Mutating a minibinder against a Negativicutes phosphoesterase

Target phosphoesterase: MIIGVMSDSHGDYQAIEKAVKKIGVVDLWLHAGDCCTDAEFLKTLTGIQTIAVAGNCDWPNPQAEVDEFIEADGLKLWLTHGHRYEVKLNTHLLVDSAKQQAVNIAIYGHTHILENRHYGDVLVLNPGSVARPYFGAPSFMKLRIEKQVVTVEVLFLP

Starting minibinder: QPEPSMLFVYVRVPGRTLTEEEQAALRREASRYAEENGIDPAWVYLPDGRYWYRRDDEWELRRQ

Backbone model:
């Protein structure tokens, strides 16, 4: 299963279009929030199933859930924005919640900072911001999940 | 020019280590994908906390 992952696009539809062009074919899109309406654009642009969560910029009337759970080839993925877990300080609360929920892969955003690290059996991913990275170039991810192997490709825009 | 992409391979086999043949197969597939897509560097993380690191078409075993 091939999954495109982006976050924190903040209405930058050109960045979304460039990411779609660069990533190639995916089976599913995940958008980690800010803003869930950008995920509607992504779905319209690609015609591919897109799952999004509400970020802090979607309040007070989000059109998406705050958490989504995806099953991929026997792995449980948790998509959340992260703003409710103090992720700008560290990922301890997010990791603890992922372990309590028996999640294999936790995907979050909010910080605009790439993260690709595991904590025991939990892989923690942040695709960074596709539009407004805190450091470096705009970024997004391409996941390949095949049984016992998870491949994470981190891609950049100019 | 845009930054080159990076590749990370995570292997999830509870309760055992990988054989040398399994590790080599993972490195071969990662090399194939990296070469096709202009990726450098690449990582293959093993369940025991070690990882293979690929840079300039060469693999080196390291610890986290």
């Amino acid at each position: 299963m091939i999954i495109g992952v982006m976050s924190d696009s903040h209405g930058d539809y050109q960045a979304i279009e460039k990411a779609v062009k660069k990533i190639g074919v995916v089976d599913l899109w995940l958008h980690a929030g800010d803003c869930c309406t950008d995920a509607e654009f992504l779905k319209t642009l690609t015609g591919i199933q897109t799952i999004a969560v509400a970020g802090n910029c979607d309040w007070p009337n989000p059109q998406a859930e705050v958490d989504e759970f995806i099953e991929a080839d026997g792995l449980k993925l948790w998509l959340t924005h992260g703003h409710r877990y103090e992720v700008k300080l560290n990922t301890h609360l997010l990791v603890d919640s992922a372990k309590q929920q028996a999640v294999n892969i936790a995907i979050y955003g909010h910080t605009h900072i790439l993260e690709n690290r595991h904590y025991g059996d939990v892989l923690v991913l942040n695709p960074g911001s596709v539009a407004r990275p805190y450091f470096g170039a705009p970024s997004f991810m391409k996941l390949r999940i095949e049984k016992q192997v998870v491949t994470v490709e981190v891609l950049f825009l100019p | 020019q845009p930054e080159p992409s990076m590749l990370f391979v995570y292997v999830r086999v509870p309760g055992r280590t990988l054989t040398e043949e399994e590790q080599a197969a993972l490195r071969r597939e990662a090399s194939r994908y990296a070469e096709e897509n202009g990726i450098d560097p690449a990582w293959v993380y093993l369940p025991d906390g070690r990882y293979w690191y690929r840079r300039d078409d060469e693999w080196e075993l390291r610890r986290q």

All structures and outcomes here were predicted by computation, and none was measured in an experiment.

1. Gln64Met changed the binder's last residue, which had hydrogen-bonded to target His118. The mutant was predicted to grip the target about as firmly as the parent sequence, and was not kept. Methionine rested against His118 instead, suggesting that the hydrogen bond was dispensable.

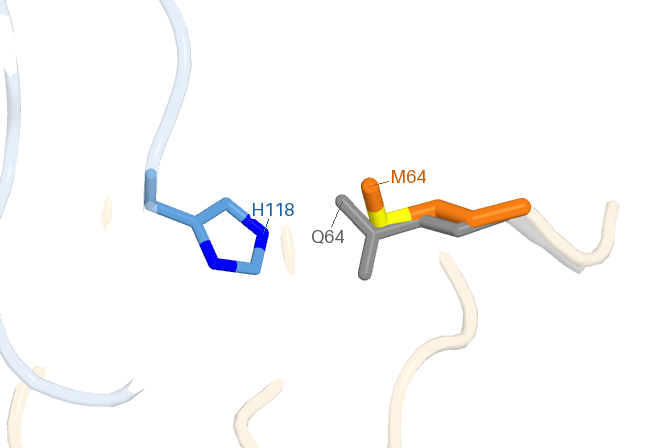
Gln64Met beside target His118, with the old side chain gray, the new one orange and target residues blue. Each close-up shows one of several predicted models, with close polar atoms joined by dashes; only those that persist from model to model count as bonds in the text.

2. Pro4Ile and Phe8Val came together. Binder Pro4 had grazed target Phe156, while Phe8, in the binder's first strand, had packed against target Asn116 and Val154. Predicted affinity decreased sharply. Ile4 remained peripheral, and Val8 kept the backbone hydrogen bond to target Val152 but reached neither packing partner. Losing the ring was a plausible cause, though neither mutation was tested alone.

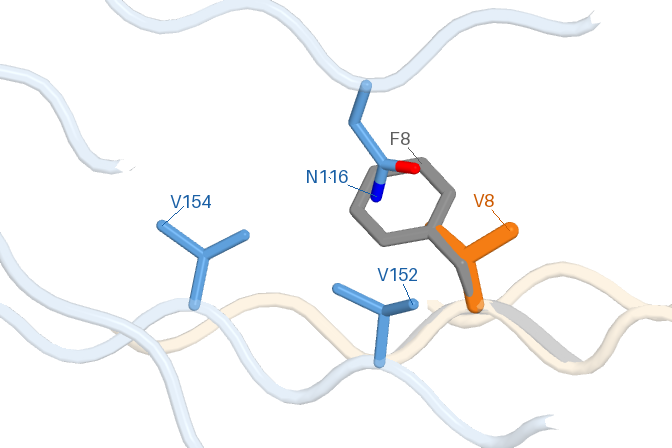
Phe8Val with target Asn116, Val152 and Val154.

3. Glu3Pro altered an N-terminal loop residue that had lain against target Phe156. It brought a predicted affinity gain, and the mutant became the parent sequence. Pro3 touched both Phe156 and target Ala137, and binder Pro2 picked up target Leu157. A rigid, uncharged ring probably suited this nonpolar patch better than glutamate.

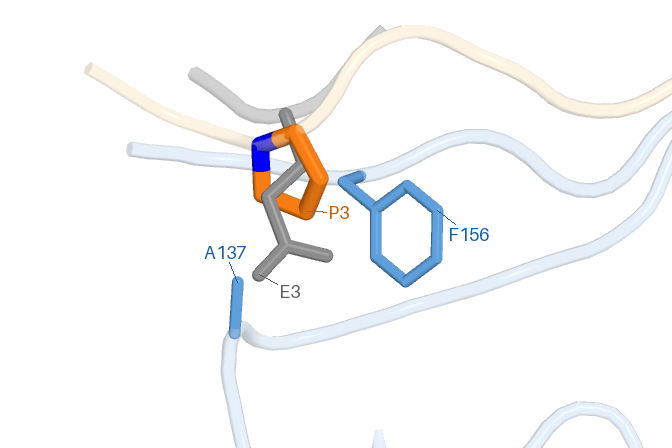
Glu3Pro with target Ala137 and Phe156.

4. Next came Tyr10Val with Arg12His. Binder Tyr10 had hydrogen-bonded to target Asn116 and packed against it, His118, Leu123 and Val152; Arg12 had leaned on target Leu75. The pair badly hurt predicted binding. Val10 lost Asn116 and Val152, whereas His12 kept Leu75 and added target Asn104. The contacts pointed toward the missing tyrosine, without separating the two effects.

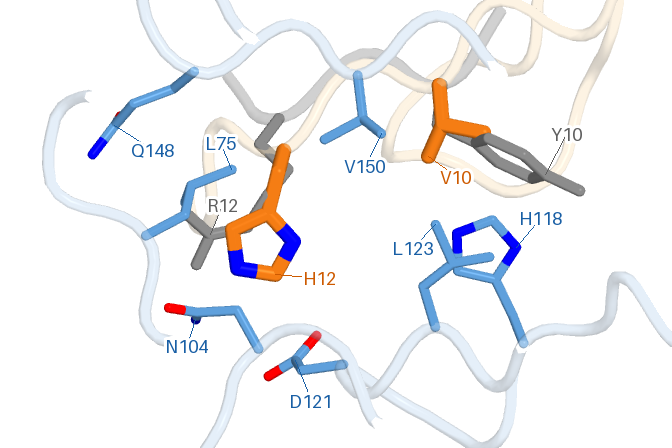
Tyr10Val and Arg12His with target Leu75, Asn104, His118, Leu123 and Val150.

5. Arg12Gln replaced the loop arginine that had touched target Leu75 and bonded to the backbone of target Gln148. Modelled binding remained comparable, so the parent sequence stayed. Glutamine preserved both contacts, packed against target Val150 and hydrogen-bonded to the target's Asn104 backbone. A positive charge seemed unnecessary here.

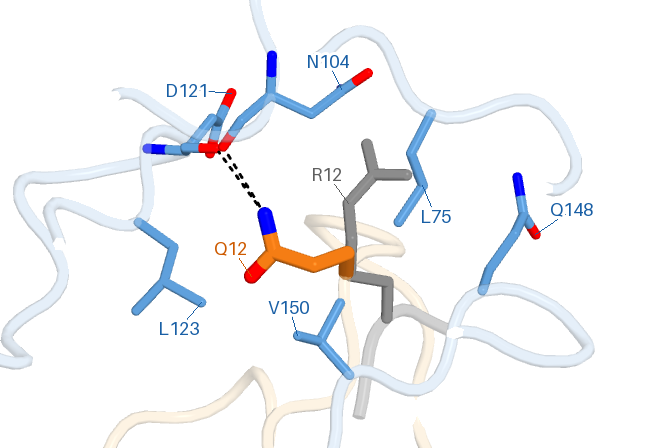
Arg12Gln with target Leu75, Asn104, Gln148 and Val150.

6. Leu7Gln and Val11Thr both changed the binder's first strand, where Leu7 had packed against target Thr151 and Glu153, and Val11 had brushed target Gln148. The binder bearing them was predicted to engage the target far less tightly than the parent sequence. It could not be placed reliably, so no new contacts could be read. Making both positions polar may have unsettled the strand.

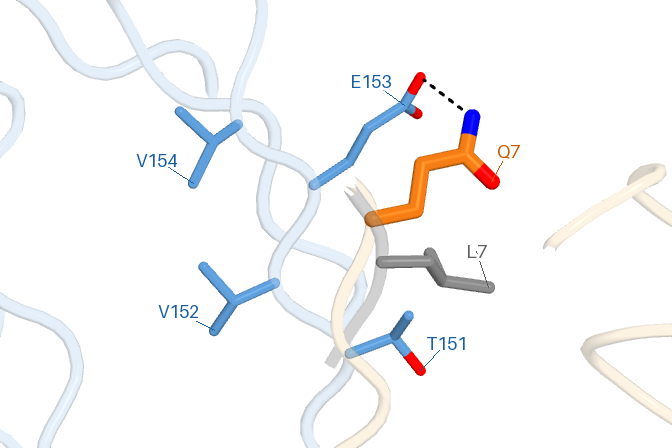
Leu7Gln with target Thr151 and Glu153.

7. Met6Leu changed a strand residue that had packed against target Val154 and Phe156. The resulting binder's computed grip was about as firm as before, and the parent sequence was retained. Leucine kept Phe156 and the backbone hydrogen bond to Val154, but stopped packing on Val154. Either aliphatic side chain appeared adequate.

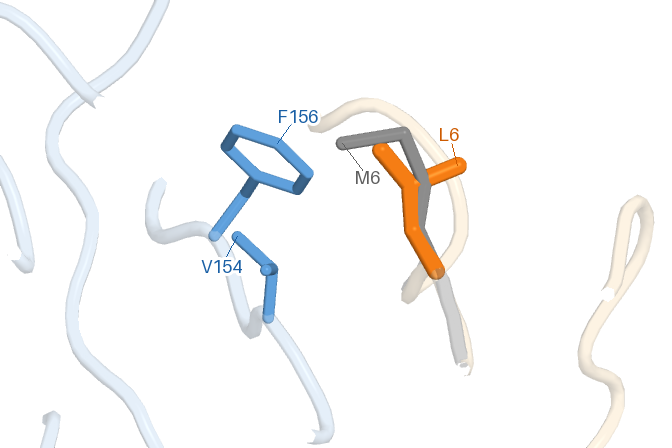
Met6Leu with target Val154 and Phe156.

8. Ser5Asp altered a loop serine that had only skimmed target residues Glu153 through Phe156. Predicted affinity was maintained, and the mutation was not adopted. Aspartate formed a salt bridge with target Lys22, packed on Leu155 and bonded to the Phe156 backbone. However, it sat near the like-charged Glu153, and binder Pro3 lost target Ala137, so gains and costs may have cancelled.

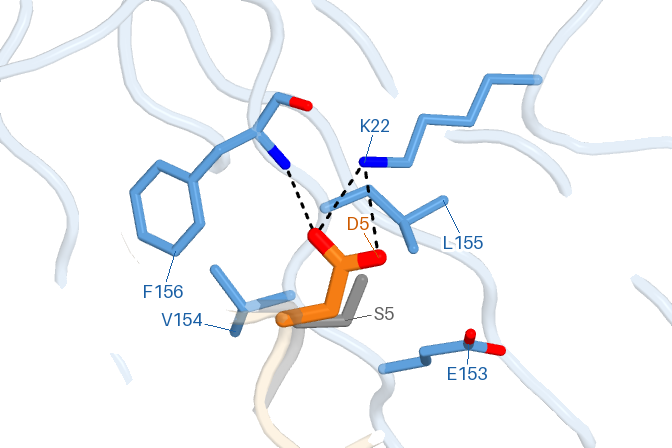
Ser5Asp with target Lys22, Glu153, Leu155 and Phe156.

9. Met6Leu returned alongside Arg12Met. Binder Met6 had covered target Val154 and Phe156, and Arg12 had packed against target Leu75. The result was a predicted affinity gain, and both mutations entered the parent sequence. Met12 nestled among target Leu75, Asn104, Leu123, Gln148 and Val150, while binder Ser5 gained a hydrogen bond to target Glu153. Since Met6Leu alone had been neutral, the likelier source was methionine filling this largely hydrophobic site.

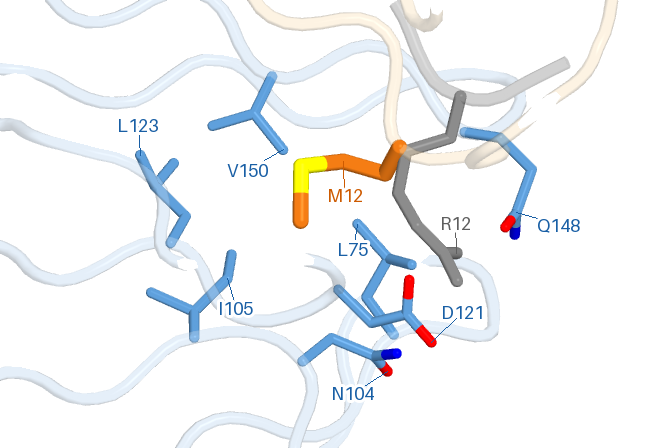
Arg12Met with target Leu75, Asn104, Leu123, Gln148 and Val150.

10. Pro2Tyr concerned a proline that had rested on target Phe156, Leu157 and Pro158. It made little difference to predicted binding and was set aside. Tyrosine exchanged Phe156 for target Lys22, and binder Pro3 lost target Ala137. Either ring could apparently cover the target's C-terminal end.

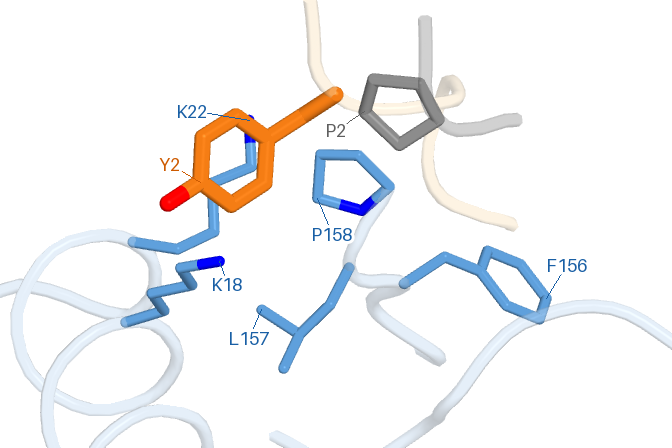
Pro2Tyr with target Lys22, Phe156, Leu157 and Pro158.

11. Leu6Asp put a charge where leucine had packed against target Phe156. Computed binding deteriorated. The backbone hydrogen bond to target Val154 survived, but the Phe156 contact vanished. Strand pairing alone was apparently insufficient, and a short, water-loving carboxylate probably made a poor neighbour for the aromatic ring.

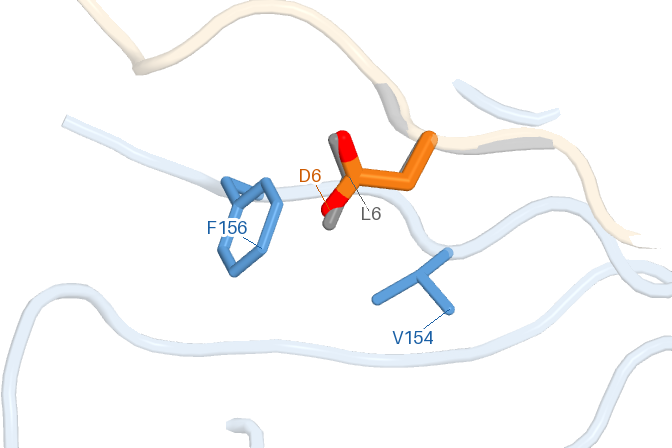
Leu6Asp with target Val154 and Phe156.

12. Leu6Phe was combined with Tyr45Trp. Binder Leu6 had touched target Phe156, and Tyr45, in the second strand, had just reached target His118. This binder was expected to engage the target less tightly than the parent sequence. Phe6 kept leucine's contacts, Trp45 made no lasting contact, and binder Ser5 stopped packing on target Glu153. These small shifts did not clearly explain the loss.

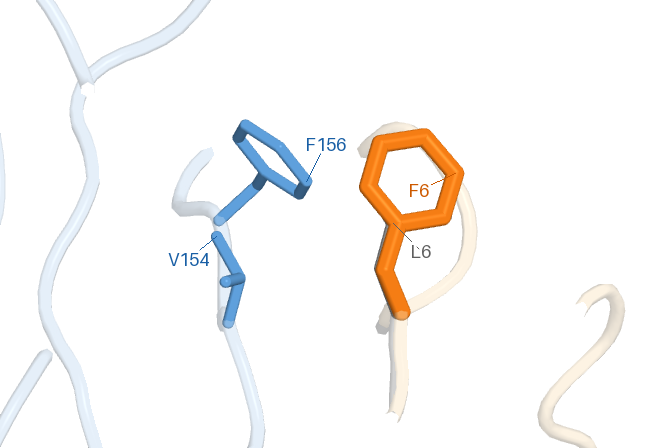
Leu6Phe with target Val154 and Phe156.

13. Ser5Phe and Leu7Ile changed residues that had both touched target Glu153, the serine through a hydrogen bond; Leu7 had also met target Thr151. They yielded a binder with a far weaker predicted grip, and no trustworthy bound arrangement emerged. Added bulk at position 5 or altered branching at position 7 might have disturbed the strand pairing.

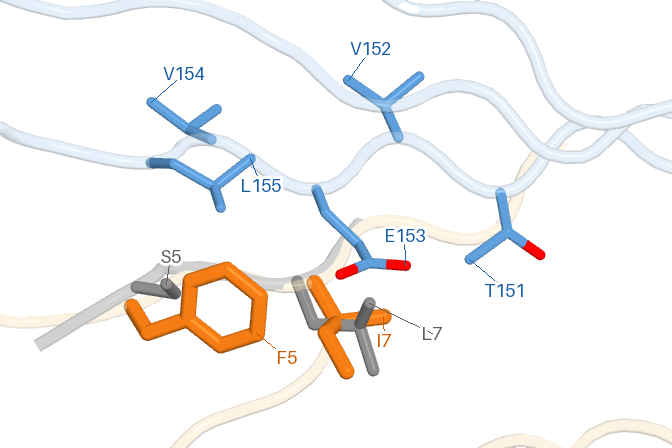
Ser5Phe and Leu7Ile with target Thr151, Glu153 and Leu155.

14. Met12His came with Tyr33His. Binder Met12 had filled the site around target Leu75, and Tyr33, in the first helix, had packed against and hydrogen-bonded to target Glu153. Modelled affinity decreased. His12 bonded to target Asn104 but lost target Leu123 and Val150, while His33 kept only the hydrogen bond. Binder Leu7 also lost its packing, so the damage may have come from either site.

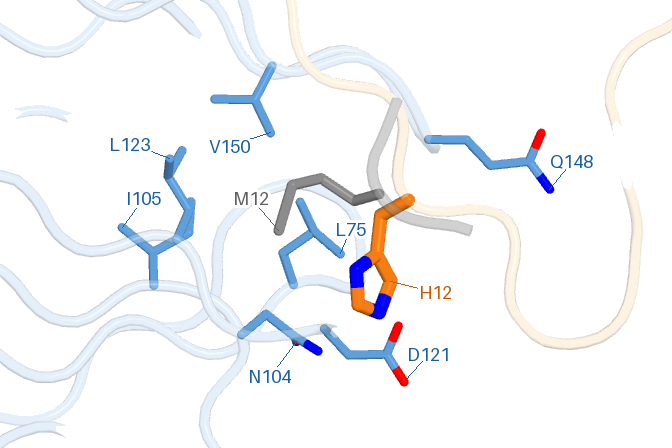
Met12His with target Leu75, Asn104, Asp121, Leu123 and Val150.

15. Leu7His was paired with Gln64Leu. Binder Leu7 had lain across target Thr151 and Glu153, while Gln64 by now only grazed target His118. A large predicted affinity loss followed, and the binder's position became uncertain. Position 64 had tolerated methionine, which cast suspicion on replacing Leu7, although that change was never isolated.

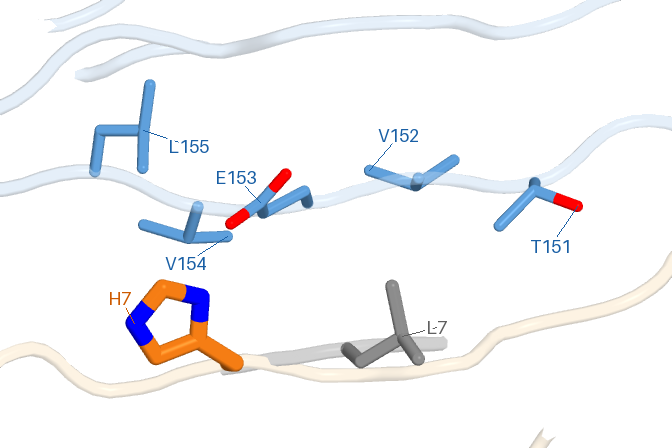
Leu7His with target Thr151 and Glu153.

16. Then came Phe8Leu with Tyr33Trp. Binder Phe8 had packed against target Asn116 and Val154, and Tyr33 had held target Glu153. Together they hurt predicted binding. Trp33 spread onto target Lys142, Arg144 and Thr151, but Leu8 lost Val154, binder Leu6 shifted from target Phe156 to Val154, and binder Ser5 and Tyr10 each lost a hydrogen bond. The extra helix contacts apparently did not offset changes along the strand.

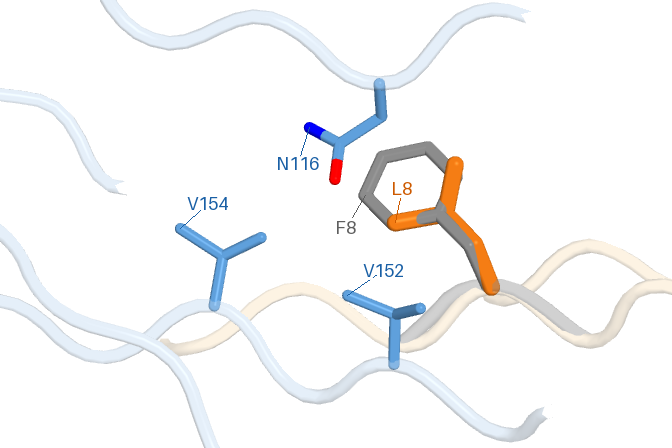
Phe8Leu with target Asn116, Val152 and Val154.

17. Pro2Lys and Gln64Tyr altered both ends of the binder, where Pro2 had covered target Phe156, Leu157 and Pro158, and Gln64 had skimmed target His118. Predicted binding deteriorated. Tyr64 stayed marginal, while Lys2 abandoned the patch and only brushed the like-charged target Lys22; binder Pro3 also lost target Ala137. Lost N-terminal packing was a plausible but untested cause.

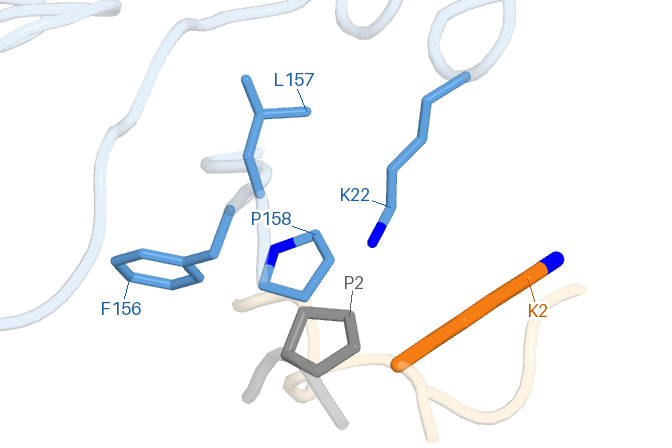
Pro2Lys with target Lys22, Phe156, Leu157 and Pro158.

The best design was mutant 9, carrying Glu3Pro, Met6Leu and Arg12Met. It was predicted to bind far better than the starting minibinder, with a confidently modelled interface.

Final sequence: QPPPSLLFVYVMVPGRTLTEEEQAALRREASRYAEENGIDPAWVYLPDGRYWYRRDDEWELRRQ

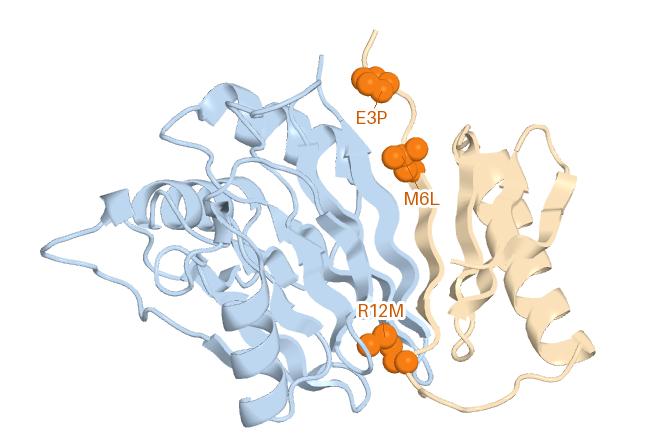
The final complex, with the target pale blue, the binder pale orange and side chains that differ from the start as orange spheres.

The predictions favored a binder strand paired along the target's edge, with backbone hydrogen bonds from binder positions 6, 8, 10 and 12 to target Val154, Val152, Val150 and Gln148. Side chains mattered too. Position 6 suited leucine or methionine against target Phe156, and position 12 did best with methionine among target Leu75, Leu123 and Val150. Binder Phe8 and Tyr10, both reaching target Asn116, looked worth preserving, as did Leu7 and Tyr33 beside target Glu153, though all were changed only in double mutants. At the binder's N terminus, the predictions favored proline at position 3 and a proline or tyrosine ring at position 2, while position 64 appeared to contribute little. They argued against aspartate at position 6 and, less directly, against smaller side chains at 8 and 10, replacements for Leu7, histidine at 12 and lysine at 2. Extra polar contacts alone brought no predicted gain; the improvements accompanied fuller packing on the target's nonpolar patches.